Recognition of human Hikeshi by a helical minibinder

The target is human Hikeshi, a protein that carries Hsp70 chaperones into the nucleus during heat stress.

Its sequence is: MFGCLVAGRLVQTAAQQVAEDKFVFDLPDYESINHVVVFMLGTIPFPEGMGGSVYFSYPDSNGMPVWQLLGFVTNGKPSAIFKISGLKSGEGSQHPFGAMNIVRTPSVAQIGISVELLDSMAQQTPVGNAAVSSVDSFTQFTQKMLDNFYNFASSFAVSQAQMTPSPSEMFIPANVVLKWYENFQRRLAQNPLFW

The 97-residue minibinder starts as: SDRERLILLAKWAAILLRLALRLARQGNTEKAKEFIEKAIEYLRRIEKLATTPEEEEIVEQAIEAAQEALQLLEQGKPDEVEEILREAIELLEELIQ

The two are predicted to dock like this:
Amino acid sequence: MFGCLVAGRLVQTAAQQVAEDKFVFDLPDYESINHVVVFMLGTIPFPEGMGGSVYFSYPDSNGMPVWQLLGFVTNGKPSAIFKISGLKSGEGSQHPFGAMNIVRTPSVAQIGISVELLDSMAQQTPVGNAAVSSVDSFTQFTQKMLDNFYNFASSFAVSQAQMTPSPSEMFIPANVVLKWYENFQRRLAQNPLFW
Amino acid sequence: SDRERLILLAKWAAILLRLALRLARQGNTEKAKEFIEKAIEYLRRIEKLATTPEEEEIVEQAIEAAQEALQLLEQGKPDEVEEILREAIELLEELIQ
């Protein structure tokens, strides 16, 4: 359903489901994390009139979770980048995760996703510095990702004249997408801002 | 794949029924009915993707449970809806497995 990406780390695609409508990703060593990407995973979008409220949780000085509303993901905006580097001492937000009976280690934070009505989400106010959507930065990342994928995949392309039964079509070996994904992740691990 | 689509539809249907149960407990019967109706739409799509007799039986039972819950809300019997919605959610969890 959801994915979570931190630069230099493996993509998380297996959220812990803590209720039917609530999902959590763990972020170990969260103090080294500046940005988190949250995105929709899979081919079936939110039901009409629904979306996801995205929260960041960190342990306070007493080890108690502090939850902060980062923003939203919707069918119209199925991925978002959130800045968390300035939130590690902020005030908590109203949140739907309740008192989770989970003992936290001091170095582990969480990303929480709550599936909600769009009308309810419209009445929520994210913390002021969480959203990072510089059009230039997002556009540059997207451009570099597209260029990287195109260049990698095109190096494996074969002409349709070399393949049967449809010589008028181009084909890409099925593993090219996986090779691209692994290579792109490795480059991010070496330089989180290589884009 | 059809199996991945079936699982995603079942997960969304379970979320819709969970939200419907919450709304029913709060006395918001009209919204609860809307979410049960949306869940039934997802169950009809699952029915078209089902490939085994076991899957077909599970989705049929889930539709029947959701339809009964909708009928009880229309009759003004929200207290009887919780057990039936939980049954429908459990059937969807079997389908996801």

The site on the target is a nonpolar patch of Met1, Ile44, Pro47, Met50, Val115 and Leu117, bordered by the acidic Glu20 and Asp21. The binder lays its first helix across it, with Trp12 and Ile15 at the centre and Arg18 and Arg22 paired with the two acids. All structures and binding effects here come from computation, not measurement. Each trial mutates the best design so far, called the template.

Trial 1 changes leucine 8 to methionine, leucine 9 to isoleucine, lysine 11 to isoleucine, alanine 14 to aspartate and lysine 38 to histidine, and predicted binding goes down sharply. The template's Leu8, Leu9 and Lys11 together cover target Met1 and Ile44, whereas the mutant cannot be placed reliably. An aspartate near target Glu20 may be repelled, but no single mutation can be blamed.

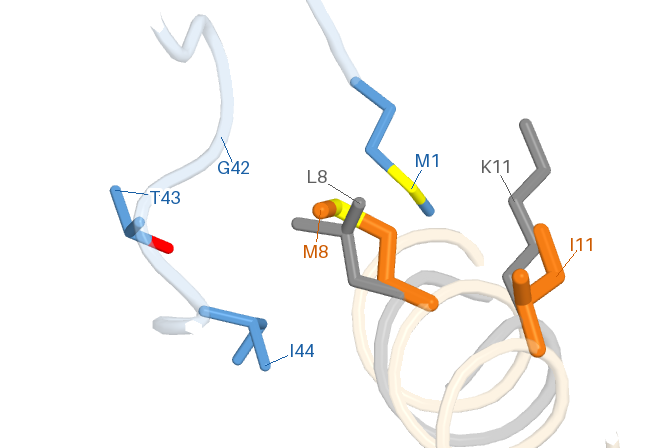
Leucine 8 to methionine and lysine 11 to isoleucine beside target Met1 and Ile44, with old side chains gray, new ones orange and target residues blue. These views use one predicted model apiece and draw its polar contacts as dashes; a bond that most other predictions lack is treated as absent in the text.

In trial 2, mutating leucine 8 to tyrosine, tryptophan 12 to isoleucine, alanine 14 to arginine and arginine 18 to lysine strongly disfavors modelled binding. No dependable binding mode emerges. Losing Trp12 is a plausible cause, since it touches much of the patch and hydrogen-bonds to the backbone of target Ile44 and Pro45, which an isoleucine side chain cannot do.

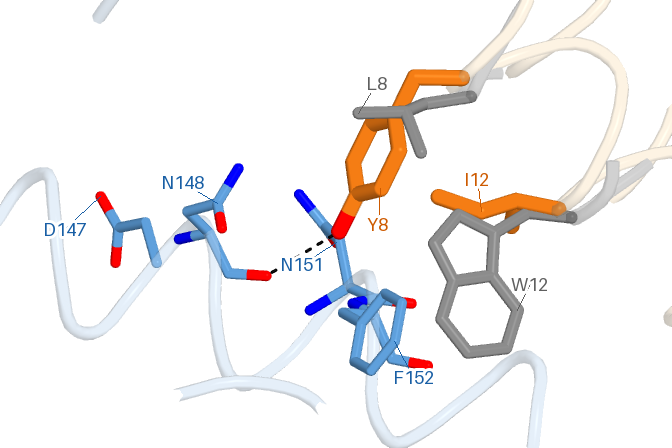
Tryptophan 12 to isoleucine and leucine 8 to tyrosine, with the old binder laid onto the new pose, by target Asp147, Asn148, Asn151 and Phe152.

The binder of trial 3 carries leucine 19 to methionine, lysine 31 to glutamate, phenylalanine 35 to leucine, glutamate 41 to leucine and arginine 86 to glutamine, and is predicted to outperform the template. Residue 19 shifts from target Met50 to Leu117, formerly the partner of binder Phe35. The other new residues make no lasting contact, so flexible Met19 may be responsible, though it is not tested alone. All five mutations are kept.

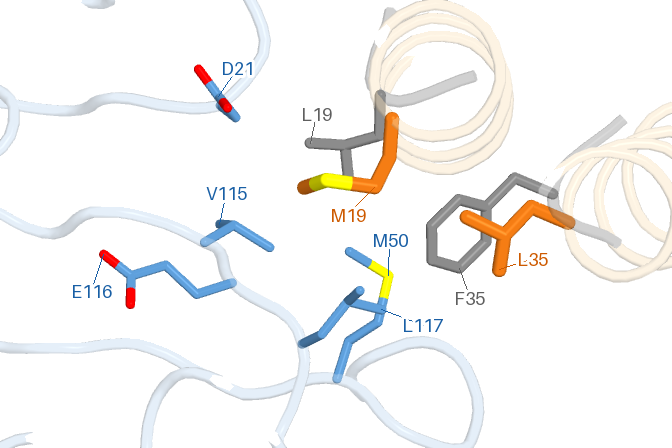
Leucine 19 to methionine and phenylalanine 35 to leucine near target Met50 and Leu117.

Following isoleucine 15 to methionine and methionine 19 to lysine in trial 4, the computed complex is far less stable, and its geometry is uncertain. The template's Ile15 rests against target Glu20, Asp21, Phe23 and Val115, and its Met19 against Leu117. Disturbing both at once may remove too much nonpolar packing.

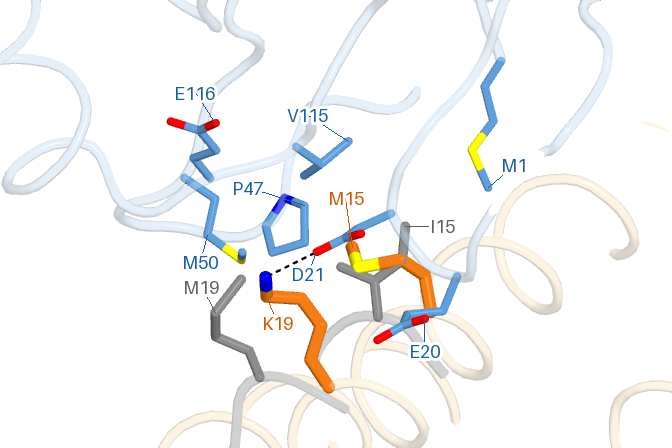
Isoleucine 15 to methionine and methionine 19 to lysine near target Asp21, Met50 and Val115.

Trial 5, leucine 8 to phenylalanine with methionine 19 to lysine, is predicted to bind much more loosely than the template. Leu8 had touched target Met1 and Ile44, and an aromatic ring may be too bulky there, but the mutant gives no trustworthy structure in which to check.

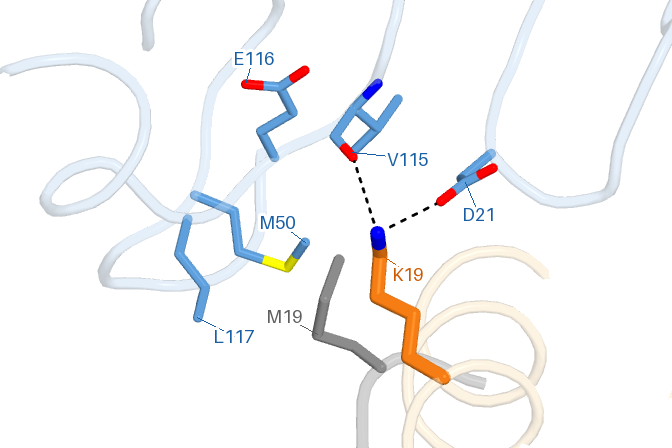
Methionine 19 to lysine near target Met50 and Leu117.

If methionine 19 to lysine and tyrosine 42 to isoleucine are introduced, as in trial 6, binding is expected to stay about the same. Lys19 exchanges target Leu117 for a salt bridge with Asp21, and residue 42 still meets Pro47, while binder Trp12 loses its hold on Met40 and Ile44. Lysine can thus be tolerated, which casts suspicion on its companion mutations in trials 4 and 5. The template stands.

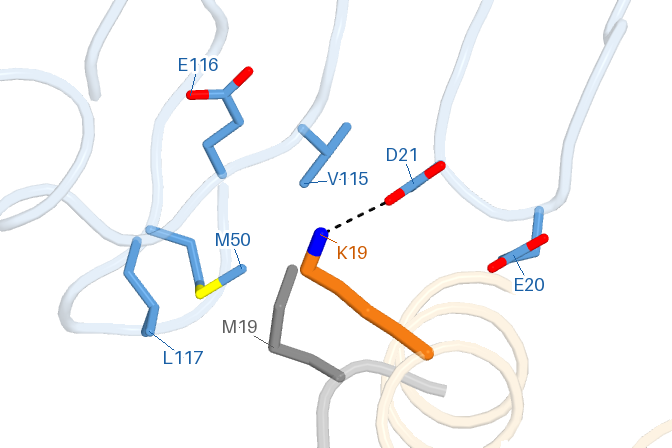
Methionine 19 to lysine near target Asp21 and Leu117.

With leucine 9 to alanine and methionine 19 to lysine in trial 7, predicted binding goes down. Lys19 again pairs with target Asp21, but the short Ala9 hardly reaches Ile44, and binder Arg18 loses its bridge to Glu20. Comparison with trial 6 suggests that the bulk of Leu9 is useful.

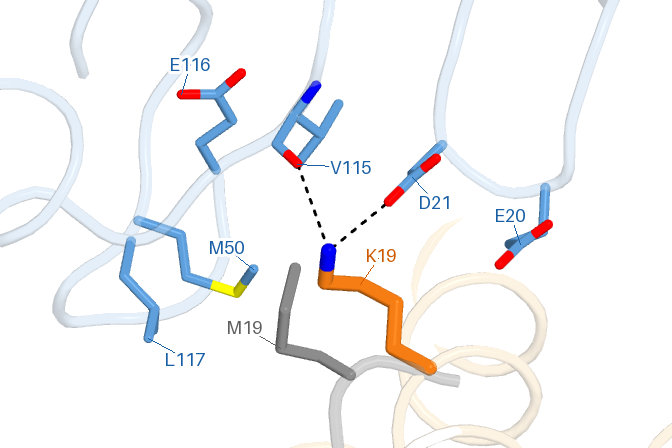
Methionine 19 to lysine near target Glu20, Asp21 and Met50.

Applied to the template in trial 8, leucine 8 to isoleucine and glutamate 93 to lysine strongly favor computed binding. Residue 8 keeps target Ile44 and gives up Met1. On the binder's fourth helix, Glu93 had faced the like charge of target Glu20, whereas Lys93 forms a salt bridge with it. Turning repulsion into attraction is the likelier explanation, although the mutations are not separated. Both enter the template.

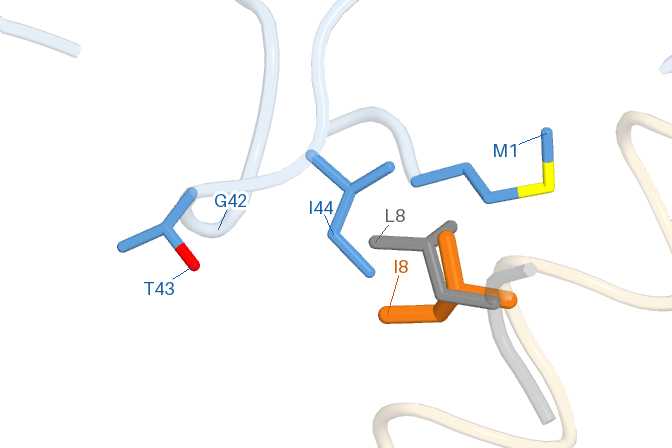
Leucine 8 to isoleucine near target Met1 and Ile44.

The binder of trial 9, carrying arginine 5 to alanine, methionine 19 to lysine and glutamate 31 to arginine, slightly underperforms the template in predicted binding. Lys19 bridges to target Asp21 and Glu116, and Arg31 to Asp119. However, Ala5 only grazes Ile44, and residue 19 leaves Leu117. The added ion pairs apparently do not quite repay the lost packing.

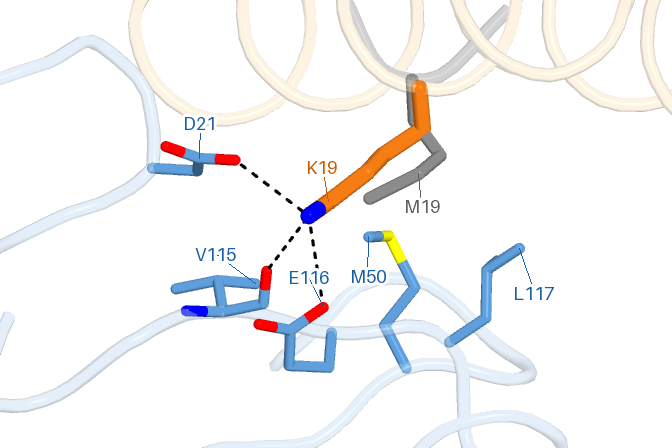
Methionine 19 to lysine near target Asp21, Val115 and Glu116.

After isoleucine 8 to leucine, methionine 19 to phenylalanine and lysine 93 to glutamate in trial 10, the modelled complex is much less stable. Phe19 retains target Met50 and Leu117 and adds Asp21 and Glu116, but Glu93 again confronts Glu20. Undoing trial 8 could account for the loss, so phenylalanine itself cannot be judged.

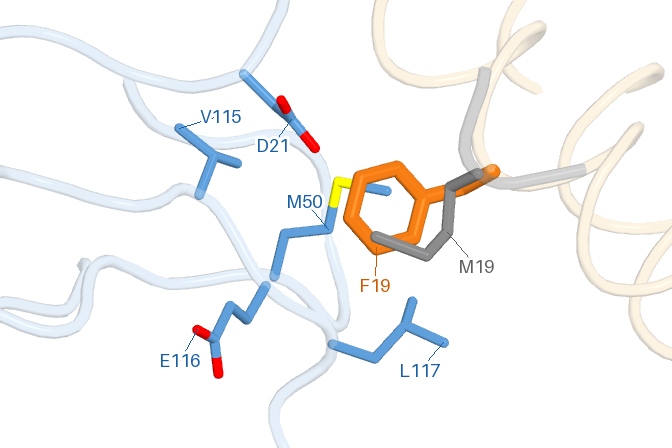
Methionine 19 to phenylalanine near target Met50, Glu116 and Leu117.

Trial 11, leucine 23 to methionine with glutamate 31 to arginine, is probably indistinguishable from the template in computed affinity. Residue 23 only brushes target Leu117 in either form. Arg31 gains Leu117 and a salt bridge to Asp119, perhaps offset as binder Leu16 parts from Met50 and Leu35 from Leu117. Neither mutation is kept.

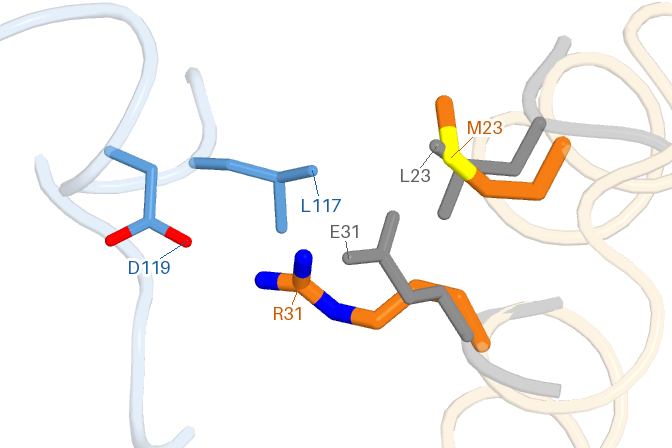
Glutamate 31 to arginine and leucine 23 to methionine near target Leu117 and Asp119.

If glutamate 31 to arginine comes with isoleucine 96 to tyrosine, as in trial 12, binding is expected to improve slightly. Arg31 bridges to target Asp119 where glutamate had no steady partner, and Tyr96 comes just within reach of Gln17 and Glu20. Since the same bridge brings no net gain in trial 11, the contacts do not fully explain the difference. This design becomes the template.

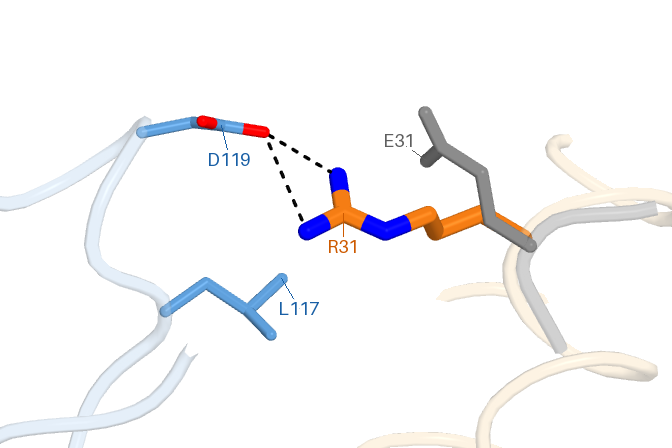
Glutamate 31 to arginine near target Leu117 and Asp119.

With leucine 16 to methionine and arginine 18 to leucine in trial 13, predicted binding stays put. Met16 preserves the contacts with target Pro47 and Met50, while residue 18 trades its salt bridge with Glu20 for packing against Asp21. A new hydrogen bond from binder Lys11 to target Gln17 may compensate. The template is unchanged.

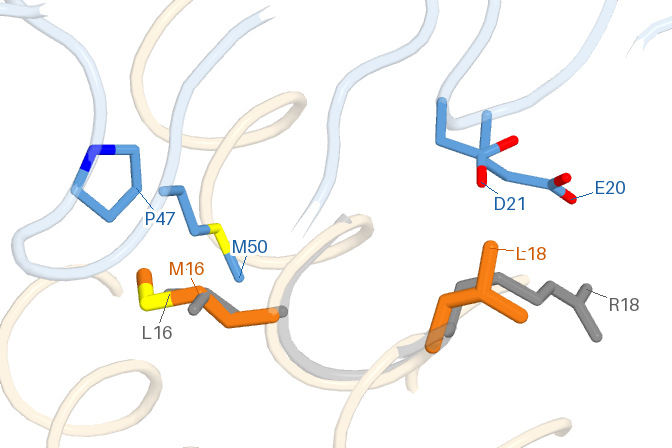
Leucine 16 to methionine and arginine 18 to leucine near target Glu20, Asp21, Pro47 and Met50.

In trial 14, leucine 16 to phenylalanine alone strongly disfavors modelled binding. The ring still meets target Pro47 and Met50, but binder Arg5 and Leu9 lose Ile44, and Trp12 loses Met40. The rigid ring probably displaces the helix, as leucine and pliable methionine need not.

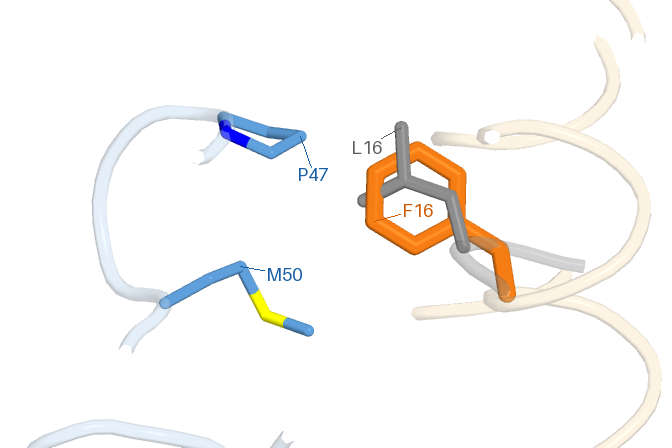
Leucine 16 to phenylalanine near target Pro47 and Met50.

The best design is that of trial 12, which also carries the mutations of trials 3 and 8. It has a confidently modelled interface and is predicted to bind far better than the starting design.

Its sequence is: SDRERLIILAKWAAILLRMALRLARQGNTERAKELIEKAILYLRRIEKLATTPEEEEIVEQAIEAAQEALQLLEQGKPDEVEEILQEAIELLKELYQ

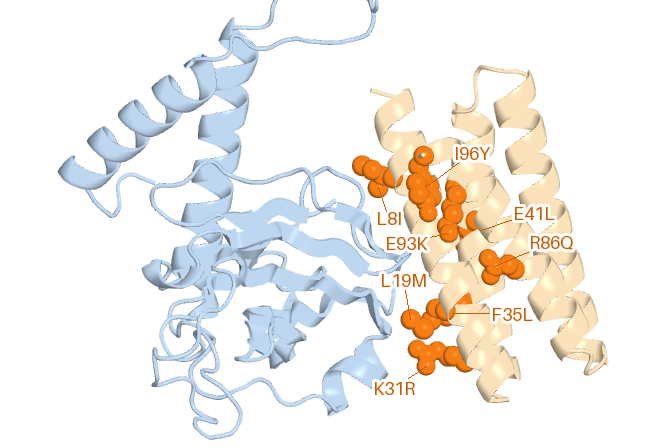
The final complex, with the target pale blue, the binder pale orange and side chains that differ from the start as orange spheres.

The predictions favor a binder whose first helix offers a closely fitted nonpolar face. Trp12 and Ile15 occupy the centre, although neither is mutated alone. Aliphatic residues at 8 and 9 cover target Ile44, leucine or methionine at 16 meets Pro47 and Met50, and methionine at 19 spans Met50 and Leu117. Around this face, the favored designs set positive side chains against the target's acids: Lys93 and the apparently replaceable Arg18 at Glu20, Arg22 at Asp21 and, with a small benefit at most, Arg31 at Asp119. The predictions argue against phenylalanine at 16 and, less directly, against glutamate at 93, aromatic rings at 8 and alanine at 9. Lysine at 19 can add salt bridges, yet no design bearing it improves on its template.